Biochemist: Which face of the target does this antibody cover, and what is each chain's sequence?

Structural biologist: The target is human beta2-glycoprotein I, a plasma protein known for binding anionic phospholipids. The antibody covers a patch of strands, loops and a short helix, with basic residues lying beside greasy and aromatic ones. Everything here, structures and outcomes alike, is computed; nothing has been measured. Numbering runs sequentially along each chain shown.

Target: TKASCKLPVKKATVVYQGERVKIQEKFKNGMLHGDKVSFFCKNKEKKCSYTEDAQCIDGTIEVPKCFKEHSSLAFWKTDASDVKPC

Starting antibody, heavy and light chains: VH: EVQLVESGGGLVQPGGSLRLSCAASEFTIDEYDMSWVRQAPGKGLEWVSVIYDSGGTNYADSVKGRFTISRDSSKNTLYLQMNSLRAEDTAVYYCARQEKFVGAQYWGQGTLVTVSS VL: DIQMTQPPSPLFASVGDRVTITCRASQSIRNYLAWYQQKPGKAPKLLIYKASLLWSGVPSRFSGSGSETEFTLTISSLQPDDFATYYCQQLYEYPYTFGQGTKVEIK

This is the structural model for those sequences.
């Protein structure tokens, strides 16, 4: 039996299977093995955006890099300068 | 279920104006990017405009300066104000909920705008 | 603006055929490409996003591949419900342009 994961962050809006969800609501009881979410991230220096995936693998899930770089837990608000991918 | 219902289409003369509405249900419209996509009769899809969750906007060059996308959060409604209409603006206009890097996931059934003398 | 080109069109096919529809971008769009299906009188429906990911509720006979400038939508075994027009759209940068569409018609 593959272990489930605790959430990698307390609160965020992420993309799960192509739809925006609040991670703390969608995965209130944790994430199952194989569950994958995408975080919206910004590179403020280059004024571009990207995504970073987090996947539960048998009880382990890693915190996305963009969470550590002052990128908000997710970015829901963009302007024209932020829409282009890095 | 997510629903988008367009209204306000009709017949208008060249140079005229028309405002389209798109009523959204089951989600809060200003939490998502919203777009207008049009399709001339017998032709393909043409992206027209987007209003991002931030409130920022962008337009196709063919409509820039003539059309204005907006929203009213209290009515959960998206708008497209169309001014200086031309024959080439004749199309079915769809509103859609768009997701960054993904595309338009939910569409209305469209409203027809006919620009004719 | 990024131009999206969909040759060939129309495409004639029979039920059970493997159908391949192509889409070319005038510049790299990485994998930020969506595929839509549209039937007459109806709004388009999303099929594939990020070039290869299947949207919710879409049958597994649909698949997408490609990156950068060349993209392919494949229907592994055409069903009667699949006679429709298919559009690609780039989501790399505004204006988020569509291809001209490829109509799949009964042979």
């Amino acid at each position: 039996t593959k272990a489930s994961c605790k959430l990698p962050v307390k609160k965020a809006t992420v993309v799960y299977q192509g739809e925006r969800v609040k991670i703390q609501e969608k995965f209130k009881n944790g994430m199952l093995h194989g569950d994958k979410v995408s975080f919206f991230c910004k590179n403020k220096e280059k004024k571009c955006s990207y995504t970073e995936d987090a996947q539960c693998i048998d009880g382990t899930i890693e915190v996305p890099k963009c969470f550590k770089e002052h990128s908000s837990l997710a970015f829901w608000k963009t302007d024209a300068s932020d829409v282009k991918p890095c | 279920e997510v629903q988008l219902v367009e209204s306000g289409g009709g017949l208008v003369q060249p140079g005229g104006s028309l405002r389209l509405s798109c009523a959204a249900s089951e989600f809060t419209i200003d939490e998502y990017d919203m777009s207008w996509v049009r399709q001339a009769p017998g032709k393909g899809l043409e992206w027209v405009s987007v209003i991002y969750d931030s409130g920022g906007t962008n337009y196709a060059d063919s409509v820039k300066g003539r059309f204005t996308i907006s929203r009213d959060s209290s009515k959960n409604t998206l708008y497209l104000q169309m001014n200086s209409l031309r024959a080439e603006d004749t199309a079915v206009y769809y509103c859609a909920r768009q997701e960054k890097f993904v595309g338009a996931q939910y569409w209305g059934q469209g409203t027809l705008v006919t620009v004719s003398s | 603006d990024i131009q999206m080109t969909q040759p060939p069109s129309p495409l004639f096919a029979s039920v059970g055929d493997r159908v391949t529809i192509t889409c070319r971008a005038s510049q790299s769009i990485r994998n930020y490409l969506a595929w839509y299906q549209q039937k007459p009188g109806k709004a388009p429906k999303l099929l594939i996003y990020k070039a290869s990911l299947l949207w919710s509720g879409v049958p597994s006979r649909f698949s997408g591949s490609g990156s950068e400038t060349e993209f392919t939508l494949t229907i592994s075994s055409l069903q009667p419900d699949d006679f429709a027009t298919y559009y690609c759209q780039q989501l790399y940068e505004y204006p988020y342009t569509f291809g001209q569409g490829t109509k799949v018609e009964i042979k």

In the starting model, heavy D53 and E99 form salt bridges with target R20. Heavy F101 lies against target F40, S49, T51 and P85, while light Y49 and W55 sit at target G18. Each trial changes the best design so far, which I call the parent.

Biochemist: Trial 1. I'm worried that F to V at position 101 in heavy CDR-H3, with E to K at position 93 in light CDR-L3, might wreck binding. Should I be?

Structural biologist: Yes, binding is predicted to worsen, and by a lot, so the parent stays. Heavy F101 covers target F40, S49, T51 and P85, and light E93 pairs with target K84. Neither new side chain is placed with confidence. Valine is smaller than phenylalanine and lysine would repel K84, so either change could plausibly hurt.

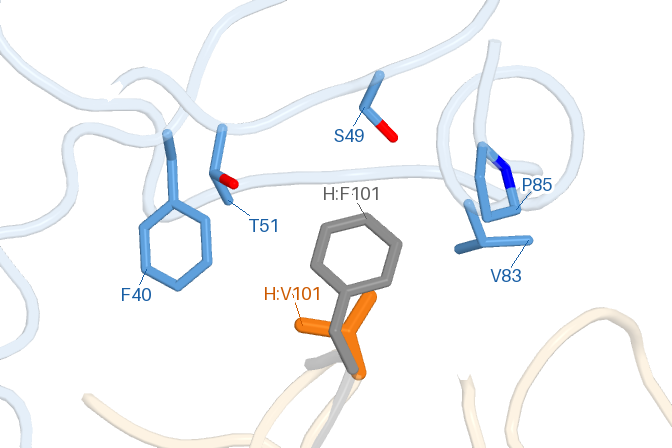
Heavy F to V at position 101, old side chain gray and new one orange, laid onto the earlier design's pose near target F40, S49, T51, V83 and P85 in blue. The close-ups each come from a single predicted structure, whose polar contacts are dashed; some don't hold up in repeat predictions, and the text doesn't count them.

Biochemist: Trial 2. True or false: the variant with heavy Y to N at position 52, in CDR-H2, and light Y to R at position 49, in the framework, binds the target less tightly than the parent does.

Structural biologist: True, it is predicted to bind less tightly, and the parent stays. Heavy Y52 rests on target V83; N52 turns to target D82 instead, with a hydrogen bond. Light Y49 bonds to the backbone of target G18, whereas R49 finds no lasting partner. The whole pose differs, so the loss can't be pinned on one change, though the missing tyrosine contact probably contributes.

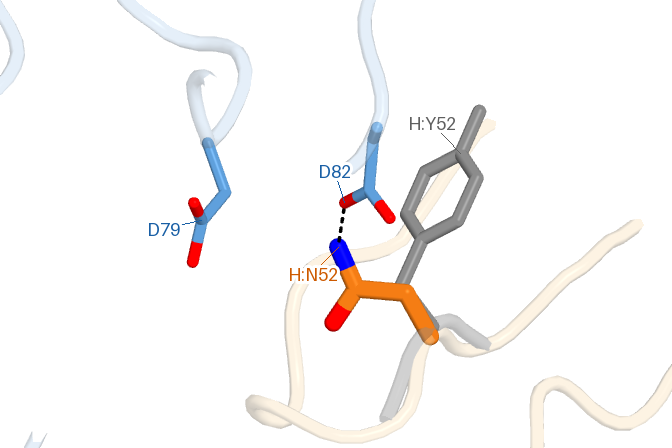
Heavy Y to N at position 52, with the old binder laid onto the new pose, near target D79 and D82.

Biochemist: Trial 3. My colleague thinks the variant with Y to L at position 52 and K to L at position 100, both heavy, binds more poorly than the parent. Is that true?

Structural biologist: No, it is predicted to bind more strongly, and both leucines carry forward. L52 now touches target T78, D79, A80 and V83, where Y52 met only V83. In CDR-H3, K100 lies near target R20, a like charge; L100 keeps F40 and adds V83. Trading a repelled charge for a greasy side chain likely helps, but the two changes come together.

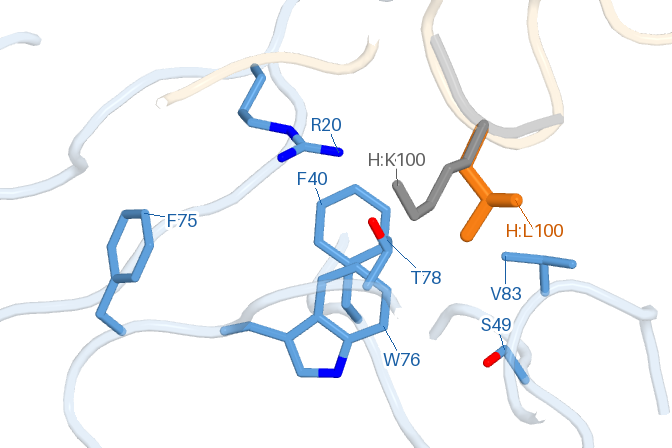
Heavy K to L at position 100, near target R20, F40, S49, F75, W76, T78 and V83.

Biochemist: Trial 4. Should I expect heavy L to Y at position 52, with light Y to E at position 49, to boost binding?

Structural biologist: No, expect a large decline; the parent stays. L52 gives up its place against T78, D79, A80 and V83, and light Y49 its bond to the G18 backbone. Neither replacement has a trustworthy position in the model, so the contacts can't say which change costs more.

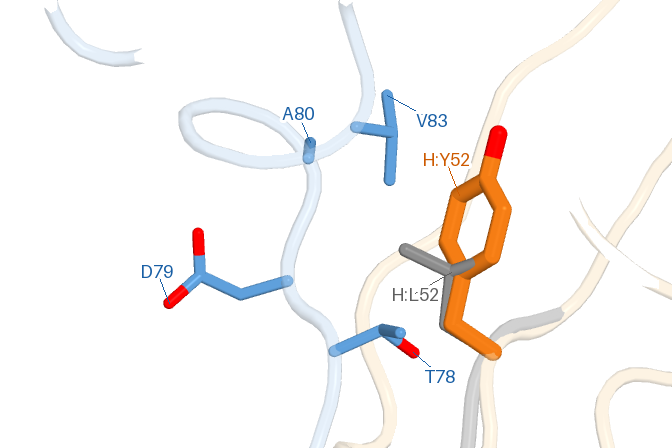
Heavy L to Y at position 52, laid onto the earlier design's pose, near target T78, D79, A80 and V83.

Biochemist: Trial 5. I'm worried that D to S at position 33, in CDR-H1, and S to R at position 54, in CDR-H2, both heavy, might wreck binding. Should I be?

Structural biologist: Yes, the predicted loss is large, and the parent stays. D33 only grazes target R20 and T78, and S33 touches nothing steadily. S54 bonds to the backbone of T78; R54 merely brushes H70 and K77. The pose shifts, and L52 loses T78 and D79. Removing an acid and adding a base beside a basic patch is a likely reason.

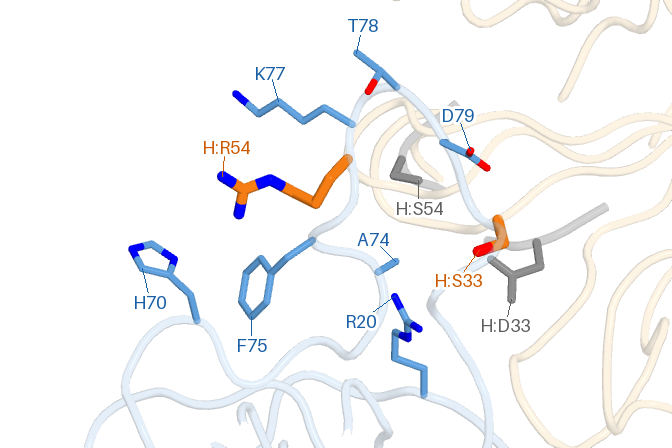
Heavy D to S at position 33 and S to R at position 54, near target R20, H70, A74, F75, K77, T78 and D79.

Biochemist: Trial 6. True or false: the variant with D to A at position 33 and D to T at position 53, both heavy, binds less tightly than the parent.

Structural biologist: True, weaker binding is predicted, so the parent stays. D53 holds R20 in a salt bridge, lies along K77 and bonds to the T78 backbone. T53 swaps all that for hydrogen bonds to S81 and D82. A33 just grazes S81. The pose shifts and S54 gains a bond to D82, but losing the acid that faces R20 probably outweighs this.

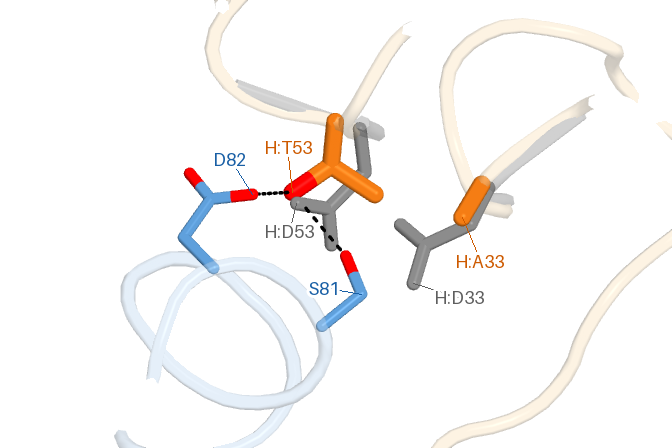
Heavy D to A at position 33 and D to T at position 53, with the old binder laid onto the new pose, near target S81 and D82.

Biochemist: Trial 7. My colleague expects the variant with L to S at position 52 and S to Y at position 54, both in heavy CDR-H2, to bind more poorly than the parent. Is that right?

Structural biologist: Yes, your colleague is right: a large drop is predicted, and the parent stays. S52 makes no lasting contact. Y54 takes over much of the leucine's ground, covering K77, T78, A80 and V83. But the pose shifts, and the light chain loses Y32 against P85, R30 at the C86 backbone and the E93 salt bridge with K84. The bulkier Y54 may be what tilts the antibody.

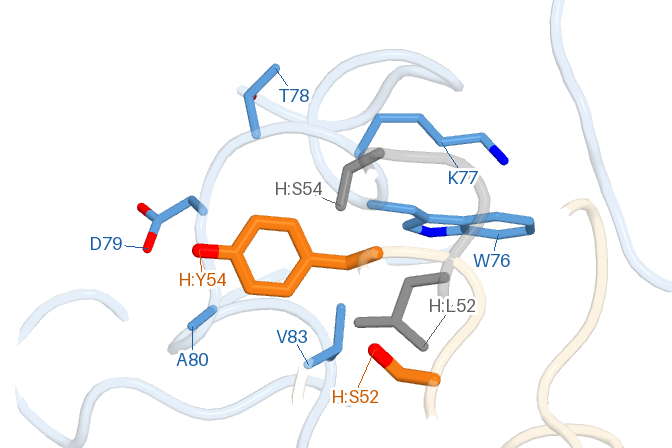
Heavy L to S at position 52 and S to Y at position 54, near target W76, K77, T78, D79, A80 and V83.

Biochemist: Trial 8. Should I expect a boost from Y to F at position 106 in heavy CDR-H3, with Y to F at position 49 in the light chain?

Structural biologist: No, expect a steep decline; the parent stays. Heavy Y106 bonds to target E19 and rests against it, while F106 touches nothing steadily. Light Y49 bonds to the G18 backbone, and F49 only grazes that glycine. Each change removes just a hydroxyl, so the lost hydrogen bonds are the likely cause, with the share of each unknown.

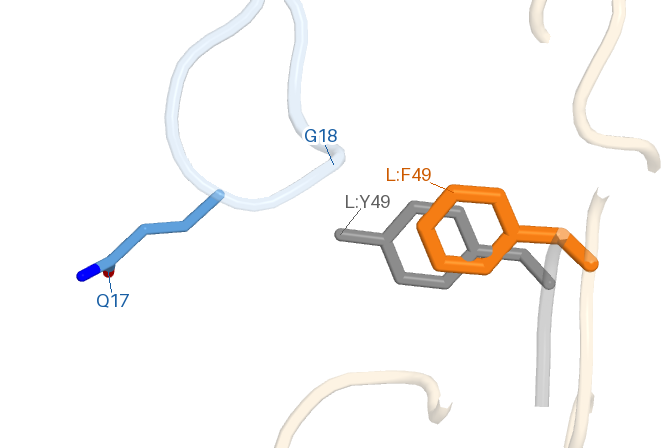
Light Y to F at position 49, near target Q17 and G18.

Biochemist: Trial 9. I'm worried that D to E at position 53 in heavy CDR-H2, with W to F at position 55 in light CDR-L2, might wreck binding. Should I be?

Structural biologist: No, together they are predicted to enhance it, and both carry forward. E53 keeps the salt bridge with R20 and the contact with K77, but drops the bond to the T78 backbone. F55 still covers G18 and E19. The pose shifts: L52 leaves T78, D79 and V83, while heavy V102 reaches V15 and G18. With contacts both won and lost, the cause of the gain stays unclear.

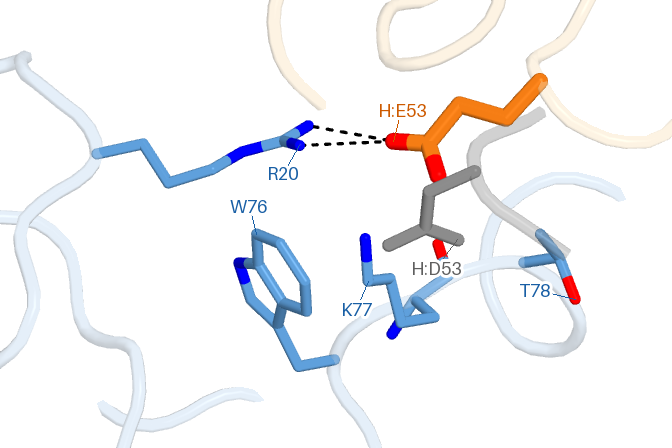
Heavy D to E at position 53, near target R20, W76, K77 and T78.

Biochemist: Trial 10. True or false: the variant with E to W at position 53 and Q to F at position 105, both heavy, binds less tightly than the parent.

Structural biologist: True, and the predicted gap is large; the parent stays. W53 spreads over W76, K77 and T78 and bonds to S81, but can't replace the glutamate's salt bridge with R20. Heavy E99 loses its own bridge to R20 as well. In CDR-H3, F105 covers G18 and E19 but gives up Q105's bond to the G18 backbone. Leaving R20 without an acidic partner is a likely cost.

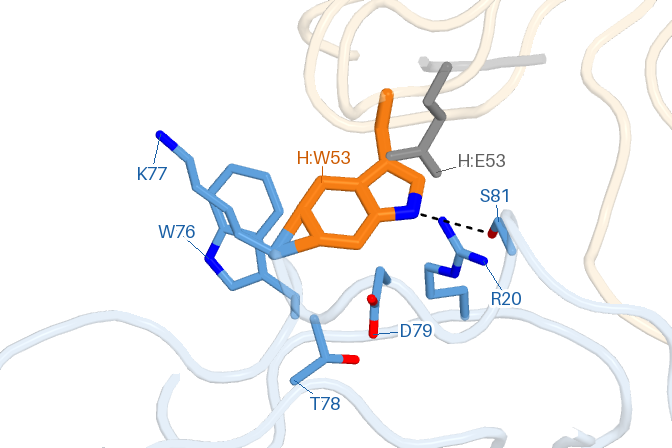
Heavy E to W at position 53, near target R20, W76, K77, T78, D79 and S81.

Biochemist: Trial 11. My colleague thinks the variant with N to K at position 58 in heavy CDR-H2 and L to V at position 91 in light CDR-L3 binds more poorly than the parent. Is that true?

Structural biologist: No, stronger binding is predicted, and both changes carry forward. Yet neither position makes a steady target contact before or after, and the one listed difference is a loss, V102 against G18. The contacts don't explain this gain.

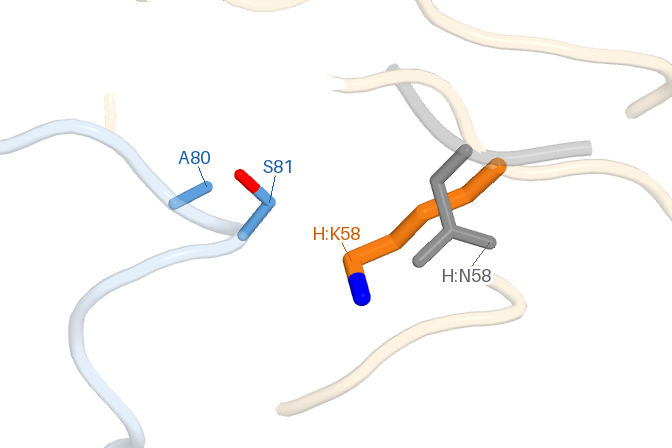
Heavy N to K at position 58, near target A80 and S81.

Biochemist: Trial 12. Should I expect heavy Y to F at position 106, with Y to E at position 32 in light CDR-L1, to boost binding?

Structural biologist: No, expect a large decline; the parent stays. F106 again loses the tyrosine's hold on E19. Light Y32 bonds to the T51 backbone, and E32 finds no steady partner. Heavy R97 also lets go of E19, and L100 of F40. The missing hydroxyl at 106 is a plausible contributor, since this change also fares badly beside a different partner in trial 8.

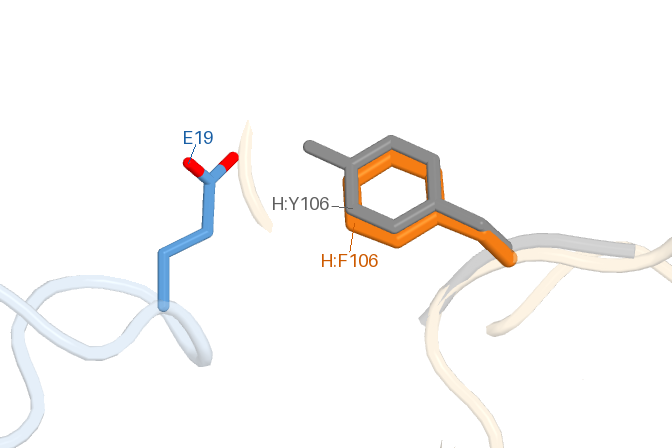
Heavy Y to F at position 106, near target E19.

Biochemist: Trial 13. I'm worried that R to Y at position 30 in CDR-L1 and S to D at position 56 in CDR-L2, both light, might wreck binding. Should I be?

Structural biologist: Yes, somewhat: binding is predicted to worsen, and the parent stays. R30 only skims Y50 and C86, and Y30 keeps just a light touch on C86. D56 retains the backbone-to-backbone bond with Q17 and leans on it too. Across the interface, L52 loses S81 and S54 loses its bond to D82. Nothing at the changed positions clearly accounts for the drop.

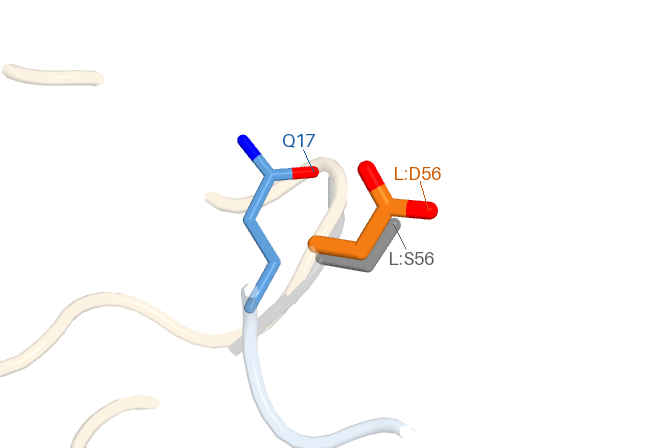
Light S to D at position 56, near target Q17.

Biochemist: Trial 14. True or false: the variant with F to L at position 55 and Y to W at position 94, both light, binds less tightly than the parent.

Structural biologist: True, weaker binding is predicted; the parent stays. F55 covers G18 and E19, while L55 keeps only G18. Position 94, in CDR-L3, has no steady contact either way. Nearby, S56 loses its backbone bond with Q17. Losing the broad, flat ring at 55 is the likelier reason.

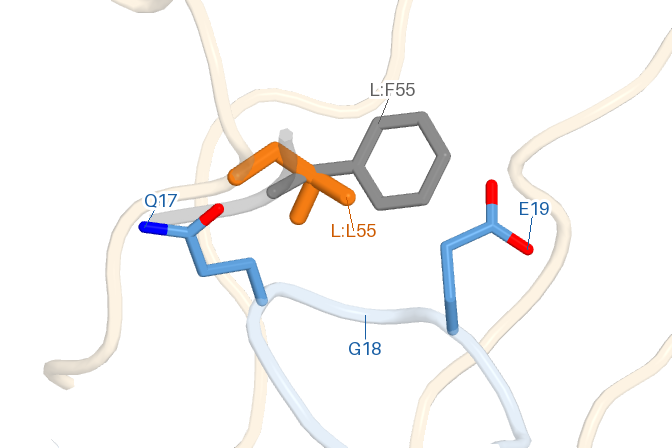
Light F to L at position 55, near target Q17, G18 and E19.

Biochemist: Trial 15. My colleague expects the variant with Y to H at position 49 and Y to W at position 92, both light, to bind more poorly than the parent. Is that right?

Structural biologist: Yes, your colleague's view matches the prediction, and the parent stays. Y49 touches V15, Q17 and G18 and bonds to the backbone of both Q17 and G18; H49 loses V15 and the Q17 bond. In CDR-L3, W92 still rests on P85 but drops Y92's bond to the C86 backbone. Fewer hydrogen bonds at both sites probably explain the loss.

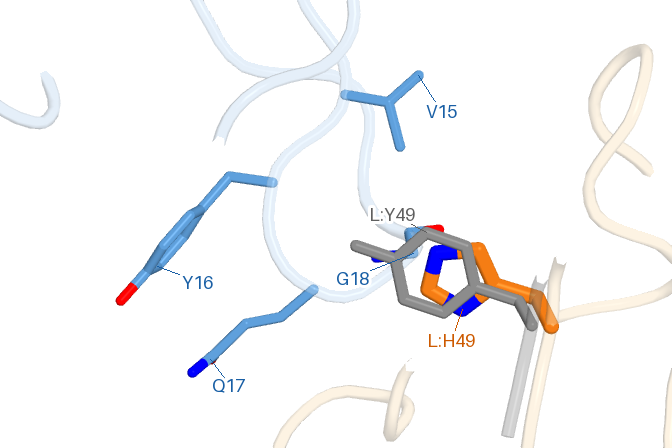
Light Y to H at position 49, near target V15, Y16, Q17 and G18.

Biochemist: Trial 16. Should I expect a boost from L to Y at position 52 and L to P at position 100, both heavy?

Structural biologist: No, expect a decline; the parent stays. L52 sits against S81, and Y52 moves to A80. L100 lies firmly on F40, while P100 only skims F40, W76 and T78. The smaller proline probably covers the greasy patch less well, though the tyrosine may share the blame.

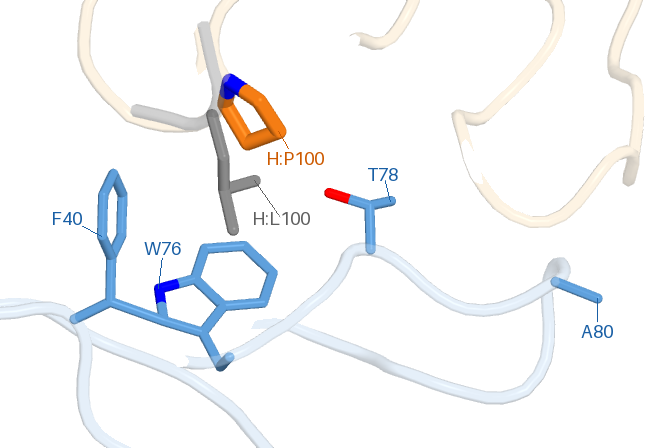
Heavy L to P at position 100, near target F40, W76, T78 and A80.

Biochemist: Which design stands as the overall best?

Structural biologist: The one from trial 11. It carries heavy Y52L, K100L, D53E and N58K, and light W55F and L91V, and is predicted to bind far better than the start.

Best design, heavy and light chains: VH: EVQLVESGGGLVQPGGSLRLSCAASEFTIDEYDMSWVRQAPGKGLEWVSVILESGGTKYADSVKGRFTISRDSSKNTLYLQMNSLRAEDTAVYYCARQELFVGAQYWGQGTLVTVSS VL: DIQMTQPPSPLFASVGDRVTITCRASQSIRNYLAWYQQKPGKAPKLLIYKASLLFSGVPSRFSGSGSETEFTLTISSLQPDDFATYYCQQVYEYPYTFGQGTKVEIK

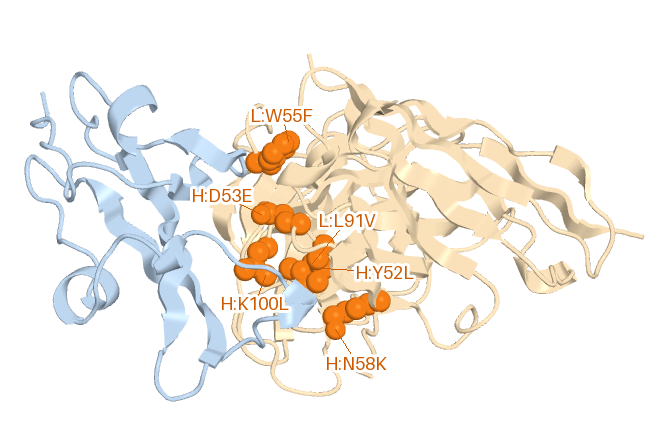
The whole final complex, target pale blue and binder pale orange, with the side chains that differ from the start as orange spheres.

Biochemist: What does this target want from a binder?

Structural biologist: The predictions favor acids facing R20 and K77. At heavy 53, aspartate and glutamate both hold R20, while threonine and tryptophan fare worse; heavy E99 adds a second bridge. They also favor tyrosines around Q17, G18 and E19. Light Y49 fails to give way to arginine, glutamate, phenylalanine or histidine, and heavy Y106 fares badly as phenylalanine twice, though always with another change alongside.

Greasy side chains suit the neighboring patch: leucine at heavy 52 and 100, and phenylalanine at heavy 101, where valine is tried only once and in company. An aromatic ring at light 55 looks better than leucine. Heavy 54 seems to want its small serine, since arginine and tyrosine both come with large losses. Light Y32 and Y92 are worth keeping for their bonds to the T51 and C86 backbones.

Avoid placing new positive charge near R20, K77 or K84, and avoid trading a hydrogen-bonding tyrosine for a side chain that merely fills space. Treat heavy 58 and light 91 as open questions: their changes accompany a predicted gain that the contacts leave unexplained.